# Designing a minibinder beside a glycosyltransferase arginine

An arginine stands out on one helix of this site, a long, positively charged side chain beside a largely hydrophobic strand. It belongs to a family 2 glycosyltransferase from Lentilactobacillus hilgardii, the target of a 78-residue minibinder.

Target sequence, possibly a single domain: MATHAPLVTISIPAYNLGSYLEKTLNSVFKQTYQNFEILLVDDASTDHTAEVIAKFAEQDDRIKPHFFKEHEGVSKARNYAIDNARGGI

Starting binder: GLEIQLKVDEDGNVLIPFFDEDGNQFAAVIITPDREIAFQIYDPDGATVEPEKLSKNTFKLTITVDGVTFELYIILNN

Predicted complex (target, then binder):
């Protein structure tokens, strides 16, 4: 019986990561493993982080964005990232 | 900065290597075909990785590299 390749979710709570996040996301697109998703939770960043997230989400459906309207703090962004990964039932 | 790749090896393991901006690999997550997760830390200068198992299928990585801290959650589905 063949073992299924798992869906790997990488969830990233993001606050003011700017160009650091852009470099990370560019590196992911060079991959040979295809069964993944990236959930990006923007905690109302004040730099260009939200623009980076939106750009990558437009380019690839595996990039799943969520944008808080107000800065809620890392704990709430983290909880959203975990609770909304598609592997959780 | 943090660079991440996703690969599959000849044995069917999913590999998630982590690199600094100079291209030095400082850590990897290894996911076996039977969905076991292992961590390898290569102890490079200027990078730290703090793994924490949150559940059977969810791991948190707190990564500090080049003075920047990232929180990543690796979640295995189905």
């Amino acid at each position: 019986m063949a073992t299924h390749a798992p869906l790997v979710t990488i969830s990233i709570p993001a606050y003011n990561l700017g160009s650091y996040l852009e470099k990370t996301l560019n590196s992911v697109f060079k991959q040979t493993y295809q069964n993944f998703e990236i959930l990006l939770v923007d905690d109302a960043s004040t730099d260009h982080t939200a623009e980076v997230i939106a750009k990558f989400a437009e380019q690839d459906d595996r990039i799943k964005p969520h944008f808080f309207k107000e800065h809620e703090g890392v704990s709430k962004a983290r909880n959203y990232a975990i609770d909304n990964a598609r592997g959780g039932i | 900065g943090l660079e991440i790749q996703l690969k599959v090896d000849e044995d069917g393991n999913v590999l998630i290597p982590f690199f600094d901006e100079d291209g030095n690999q400082f850590a990897a997550v290894i996911i076996t075909p039977d969905r076991e997760i292992a961590f390898q830390i290569y102890d490079p200068d200027g990078a730290t990785v703090e793994p924490e198992k949150l559940s059977k299928n969810t791991f948190k990585l707190t990564i500090t590299v080049d003075g920047v801290t990232f929180e990543l959650y690796i979640i295995l589905n189905n």

Every structure and binding effect described here was computed, and none was measured.

The binder's last strand paired with the target's strand at T9 and S11, near that arginine, R78. Its N-terminal stretch ran along target T24 to Y33. A script chose edits to the binder, and each mutant was compared with the baseline, the best design up to that point.

## K7→E, T69→P, Y73→D, N77→H

Binder Y73 rested against target S11, P13, R78 and I82, while N77 met target L7, T9 and G87. K7 and T69 only grazed the target. Together, the edits likely left complex formation unaffected, and none was kept. D73 formed a salt bridge with R78 and H77 reached target A85 and R86, perhaps offsetting the lost aromatic contacts.

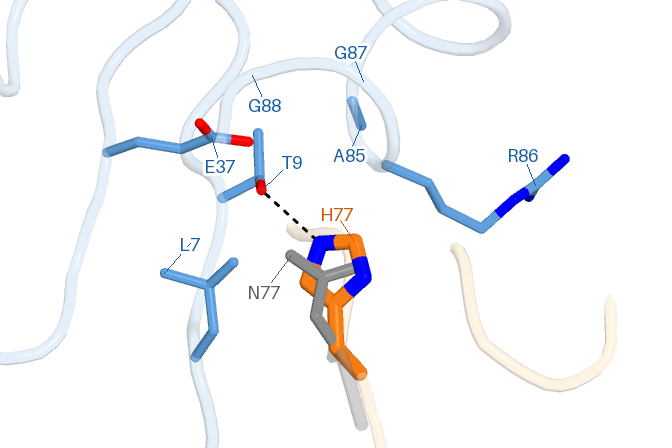
N77→H near target L7, T9, A85 and R86, with the old side chain gray, the new one orange and the target blue. Here and below, any dashes link polar atoms that lie close in one sampled model; some don't hold up in repeat predictions, and the text doesn't count them.

## L6→Q, V8→S, Y73→F

Binder L6 nestled among target I10, Q31, Y33 and F36, binder V8 touched Y33, and Y73 lay against R78. With these edits in the binder, predicted affinity fell. Q6 and S8 made no lasting contact, F73 lost target I82, and the binder shifted. Polar side chains probably suited the hydrophobic patch around Y33 poorly.

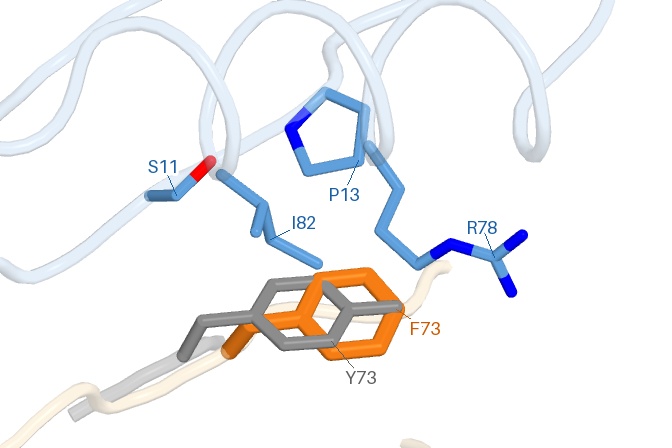
Y73→F beside target S11, P13, R78 and I82.

## L2→N, K7→Q, T69→V, Y73→W

Binder L2 made a backbone hydrogen bond to target T24, K7 and T69 were peripheral, and Y73 covered target P13 and I82. Against the baseline, this mutant's predicted binding was judged far worse. No reliable placement emerged, so contacts could not explain the drop.

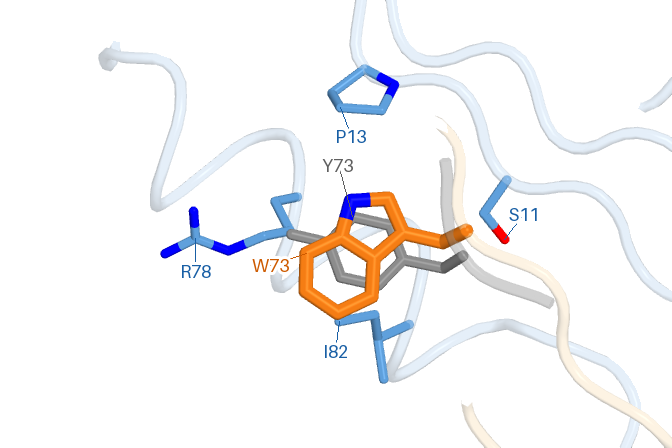
Y73→W with target S11, P13, R78 and I82.

## L2→Y, L72→Y, I74→V, L76→K

Binder L72 and I74 pressed on target I12 and I10, L76 brushed target L7 and V8, and L2 bonded to T24. Our model suggested that these edits greatly hindered recognition. Y72 still reached I12, but the shorter V74 lost I10 and Y2 disengaged. Thinner hydrophobic cover over the target's strand may have contributed.

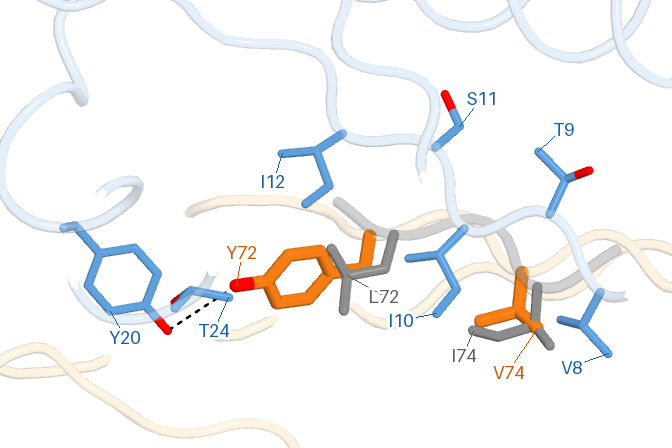
L72→Y and I74→V near target I10 and I12.

## E3→S, V14→A, R35→Y, I75→R

Binder E3 touched target S27, V14 touched Y33, and I75 sat against T9 and A85, while R35 skimmed target P6. With the edits applied, binding was presumably much reduced. The binder moved and A14 lost Y33. R75 kept the strand pairing but lay against target R86, plausibly an unwelcoming neighbour for another positive charge.

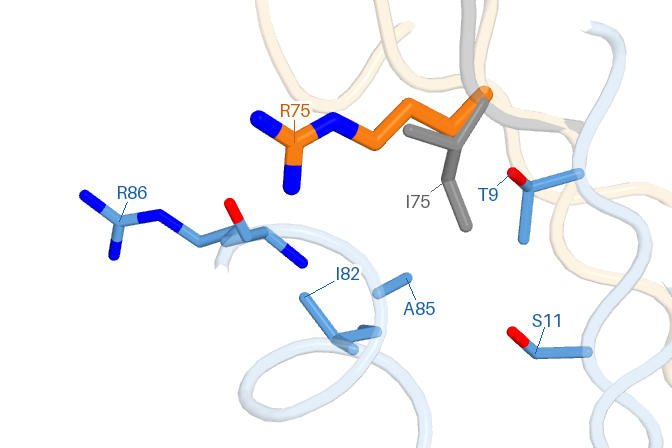
I75→R near target T9, A85 and R86.

## E3→K, D34→P, R35→V, E71→D

Binder E3 leaned on target S27 and E71 lightly touched P13, V74 and R78. D34 and R35 had little or no contact. These edits likely disfavored complex formation strongly. The modelled complex was too uncertain to reveal why.

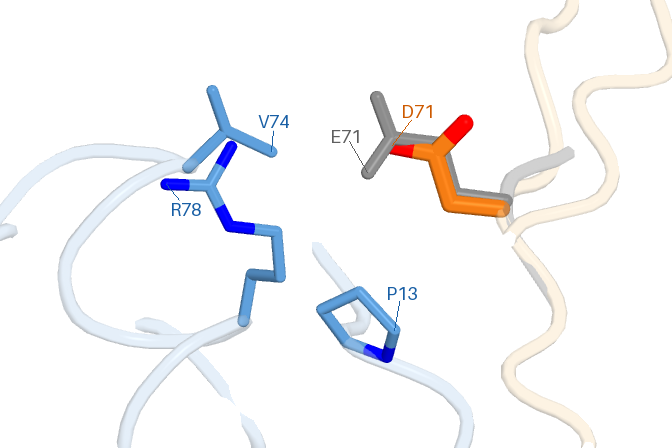
E71→D near target P13, V74 and R78.

## L2→V, Y73→D, N77→H

Binder L2 bonded to target T24, Y73 lay against R78, and N77 hydrogen-bonded to T9. When these edits went in, predicted affinity held, and the baseline stayed. V2 and H77 preserved those bonds, and both D73 and binder E71 formed salt bridges with R78. Charge pairing again seemed a fair trade for the tyrosine's broader contact.

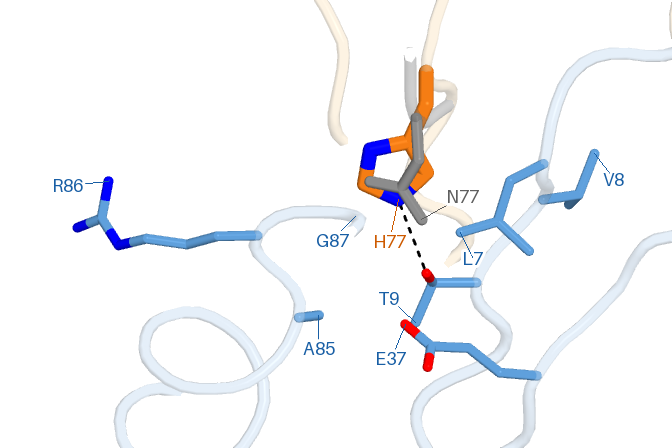
N77→H among target L7, T9, R86 and G87.

## I4→H, L72→V, Y73→I, I75→G

Binder I4 met target T24 and S27, L72 met I12, Y73 met R78 and I82, and I75 met T9 and A85. Predicted binding was judged equivalent to the baseline's, and the edits were dropped. H4 disengaged, but V72 held I12 and I73 held R78 and I82. Even G75 stayed paired with T9, suggesting that backbone bonds did much of the work there.

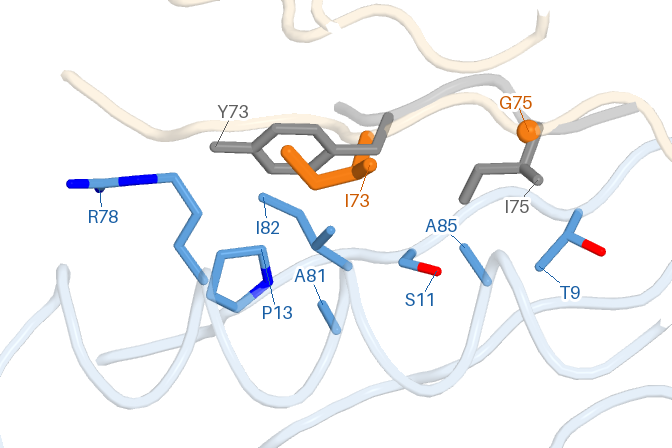
Y73→I and I75→G near target T9, S11, R78 and I82.

## E3→H, I31→L, E71→F, N77→M

Binder E3 touched target S27, I31 touched target V8, E71 hovered near R78, and N77 bonded to T9. Our model suggested that this set hindered recognition. H3 kept S27 and F71 found target V74, but L31 lost its contact. M77 also gave up the T9 hydrogen bond, a possible cost of its nonpolar side chain.

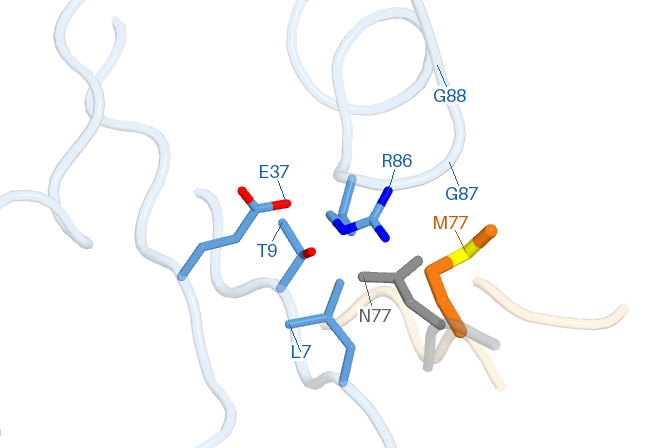
N77→M near target L7, T9 and G87.

## E3→P, I31→V, V68→A, Y73→A

Binder E3, I31, V68 and Y73 contacted target S27, V8, Y20 and R78, respectively. With all four replaced, binding was presumably far weaker. No dependable complex was predicted, though trimming three side chains at once may have removed too much contact surface.

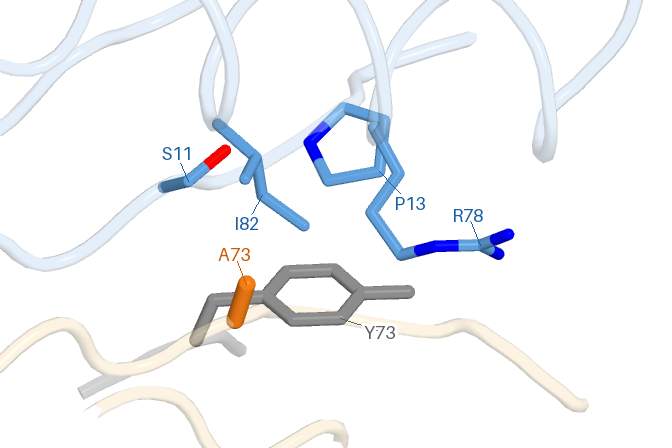
Y73→A with target S11, P13, R78 and I82.

## D34→N, V68→D, Y73→R, I75→R

Binder V68 rested on target Y20, Y73 on R78 and I75 on A85, while D34 had no regular partner. The edits likely disfavored complex formation by a wide margin. R73 put a positive charge beside R78, D68 hardly reached Y20, and R75 lost A85. Repulsion and poorer hydrophobic contact could both have mattered.

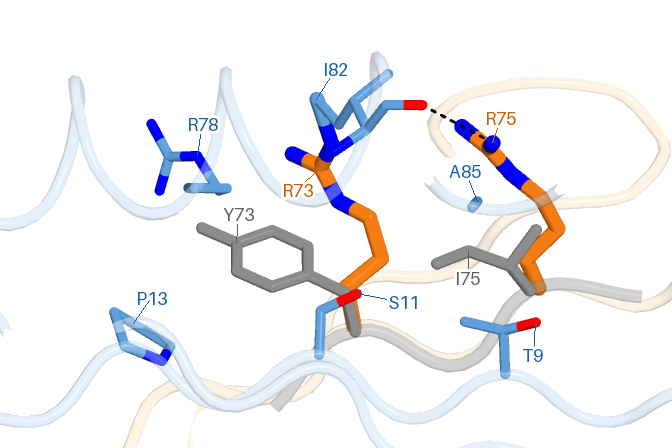
Y73→R and I75→R near target T9, R78, I82 and A85.

## L2→E, K7→R, L72→K

Binder L2 bonded to target T24, K7 brushed T32 and Y33, and L72 lay against I12. With these edits in place, predicted affinity fell steeply. There was no trustworthy structure to inspect, although a lysine would be expected to suit hydrophobic I12 poorly.

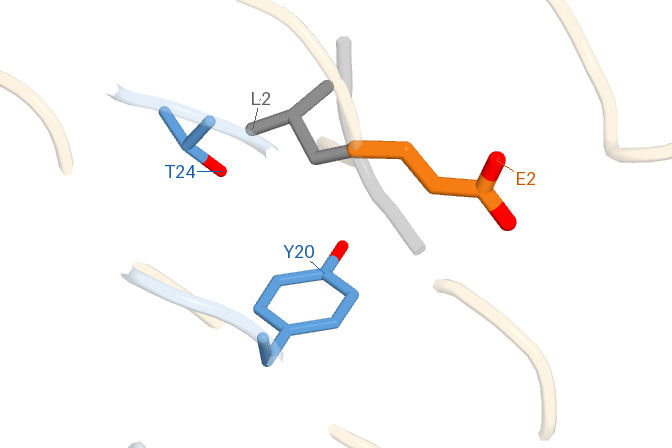
L2→E near target Y20 and T24.

## I4→K, I31→Y, E71→K, Y73→Q

Binder I4 touched target T24, I31 touched target V8, and E71 and Y73 sat near R78. This mutant's predicted binding was judged far worse than the baseline's. Its placement was unresolved, leaving repulsion between K71 and R78 as only a guess.

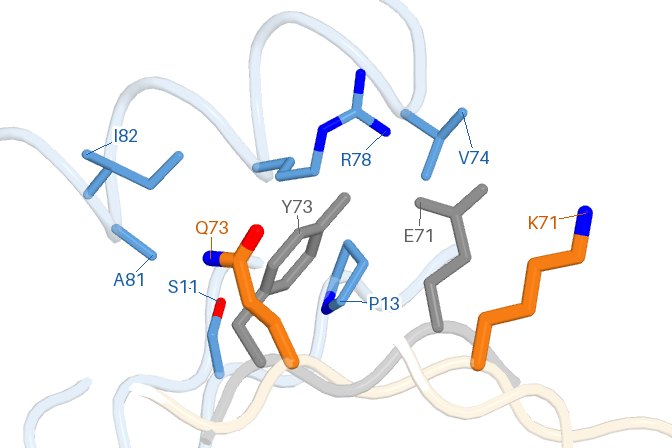
Y73→Q and E71→K near target P13, V74, R78 and I82.

## L2→P, Y73→D, N77→H

Binder L2 offered only its backbone bond to target T24, Y73 lay against R78, and N77 met L7, T9 and G87. Our model suggested that the trio enhanced recognition, and it became the baseline.

P2 kept the T24 bond and settled against target Y20, which gained a backbone bond to binder G1. D73 paired with R78, and H77 bonded to T9 and the G87 backbone. The earlier mutant with V2, D73 and H77 had only matched the start, so proline made the difference in this background, perhaps by holding the N-terminus against Y20.

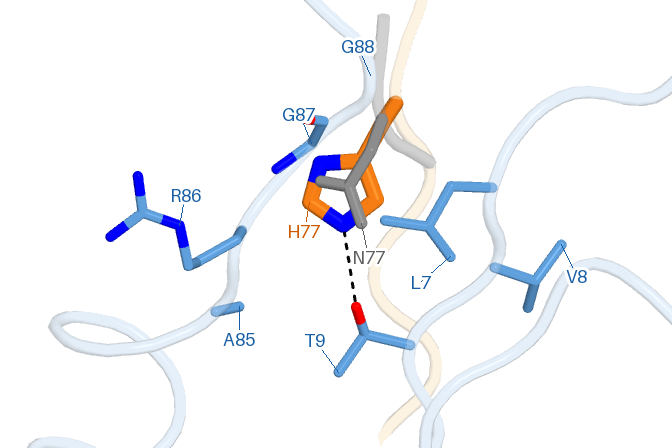
N77→H among target L7, T9, A85, R86 and G87.

## K7→F, V68→T, F70→Y, I75→L

In the new baseline, binder F70 lay among target I12, L17, Y20, L21 and T24. V68 touched Y20, I75 touched T9, I82 and A85, and K7 grazed Y33. With the edits applied, binding was presumably reduced. T68 and Y70 both lost steady contact, and L75 lost A85. The two added hydroxyls may have been unwelcome on this hydrophobic surface.

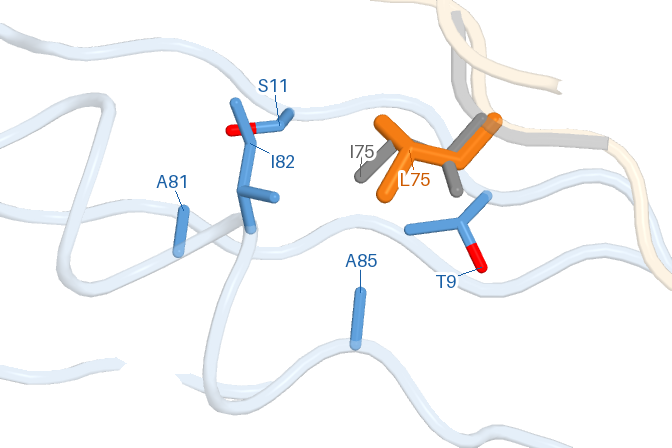
I75→L near target T9, I82 and A85.

## I4→L, T58→I, T69→P, F70→M

Binder I4 met target T24, S27 and V28, T58 touched I82, and F70 occupied the patch around Y20. T69 had no steady partner. These edits likely favored complex formation, and all four were carried forward.

I58 offered I82 a fully hydrophobic neighbour, and flexible M70 retained I12, Y20 and T24. L4 kept only its backbone bond to S27. P69 made no lasting contact but may have shaped the strand, as binder V68 gained a backbone hydrogen bond to Y20. No single edit could be credited.

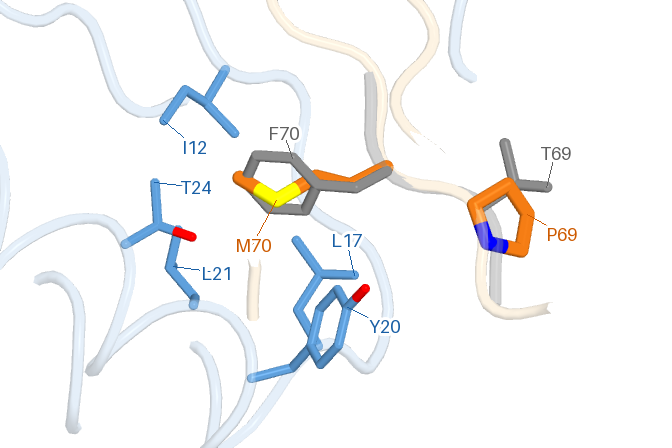
F70→M and T69→P near target I12, L17, Y20 and T24.

## P2→E, L54→M, I58→Q, M70→I

Binder P2 and M70 both contacted target Y20 and T24, I58 contacted I82, and L54 skimmed R78. When these edits went in, predicted affinity fell sharply. The binder shifted, E2 disengaged, Q58 scarcely reached I82, and I70 traded target I12 and T24 for L17. Losing nonpolar contacts in several places probably loosened the fit.

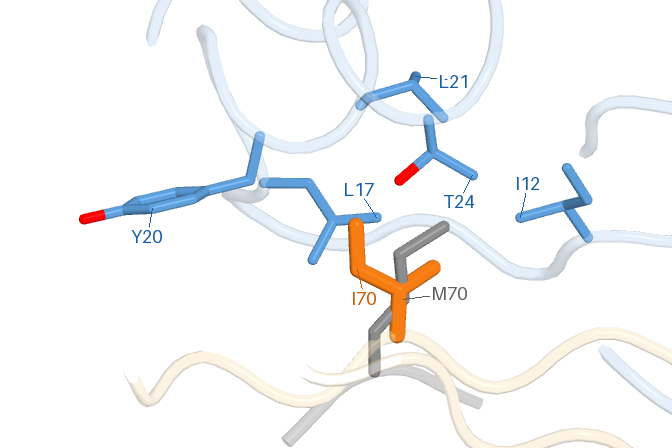
M70→I among target I12, L17, Y20 and T24.

## L4→I, L6→F, H77→D

Binder L4 bonded to target S27, L6 lay against target V8 and Y33, and H77 bonded to T9 and R86. Against the baseline, predicted binding was judged worse. I4 regained T24 and F6 reached target I10, V28 and F36, yet D77 lost both of the histidine's bonds. That loss may have outweighed the added packing.

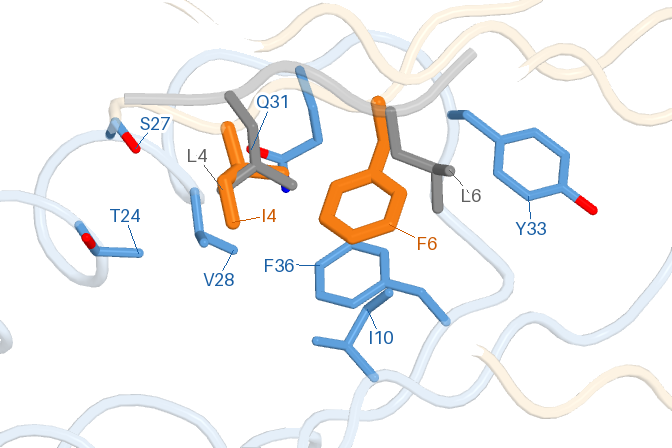
L6→F and L4→I near target I10, T24, V28, Y33 and F36.

## P2→V, E21→D, V68→E, P69→T

Binder P2 and V68 flanked target Y20, E21 touched K23, and P69 had no regular partner. Our model suggested that these edits hindered recognition, so the baseline stayed. D21 formed a salt bridge with K23, and V2 and E68 still touched Y20. However, Y20 lost its hydrogen bonds to the binder's backbone at positions 1 and 68, possibly because the prolines had helped position them.

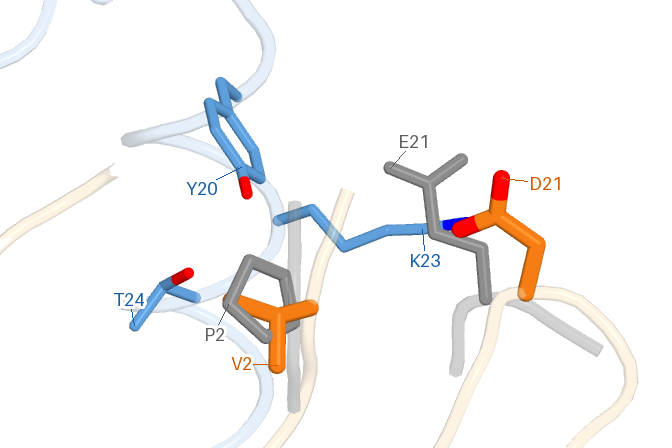
P2→V and E21→D near target Y20, K23 and T24.

## The final design

The best design carried L2→P, I4→L, T58→I, T69→P, F70→M, Y73→D and N77→H. Its predicted binding was far better than the start's, with a confidently modelled interface.

Final binder: GPELQLKVDEDGNVLIPFFDEDGNQFAAVIITPDREIAFQIYDPDGATVEPEKLSKNIFKLTITVDGVPMELDIILHN

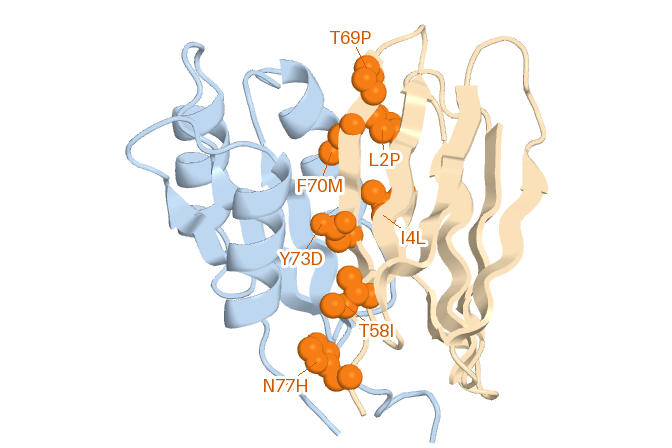
The final complex, with the target pale blue, the binder pale orange and side chains that differ from the start as orange spheres.

## What this target wants

The predictions favor a binder strand paired through positions 73 and 75 with target S11 and T9. Around it, they favor hydrophobic side chains: leucine at 72 over target I10 and I12, isoleucines at 58 and 75 by I82, and valine at 68 and methionine at 70 by Y20. Proline at binder position 2, also against Y20, has the clearest individual support.

Near target R78, the favored design has acids at 71 and 73, although tyrosine and isoleucine also served at 73. Histidine at 77 supplies hydrogen bonds to target T9 and the loop at R86. Binder L6 and V8 give target Y33 nonpolar partners.

The predictions argue against positive charges at binder positions 71, 72, 73 and 75, and against polar replacements at 2, 6, 8 and 68. Because edits came in groups, these are patterns across mutants rather than separately established effects.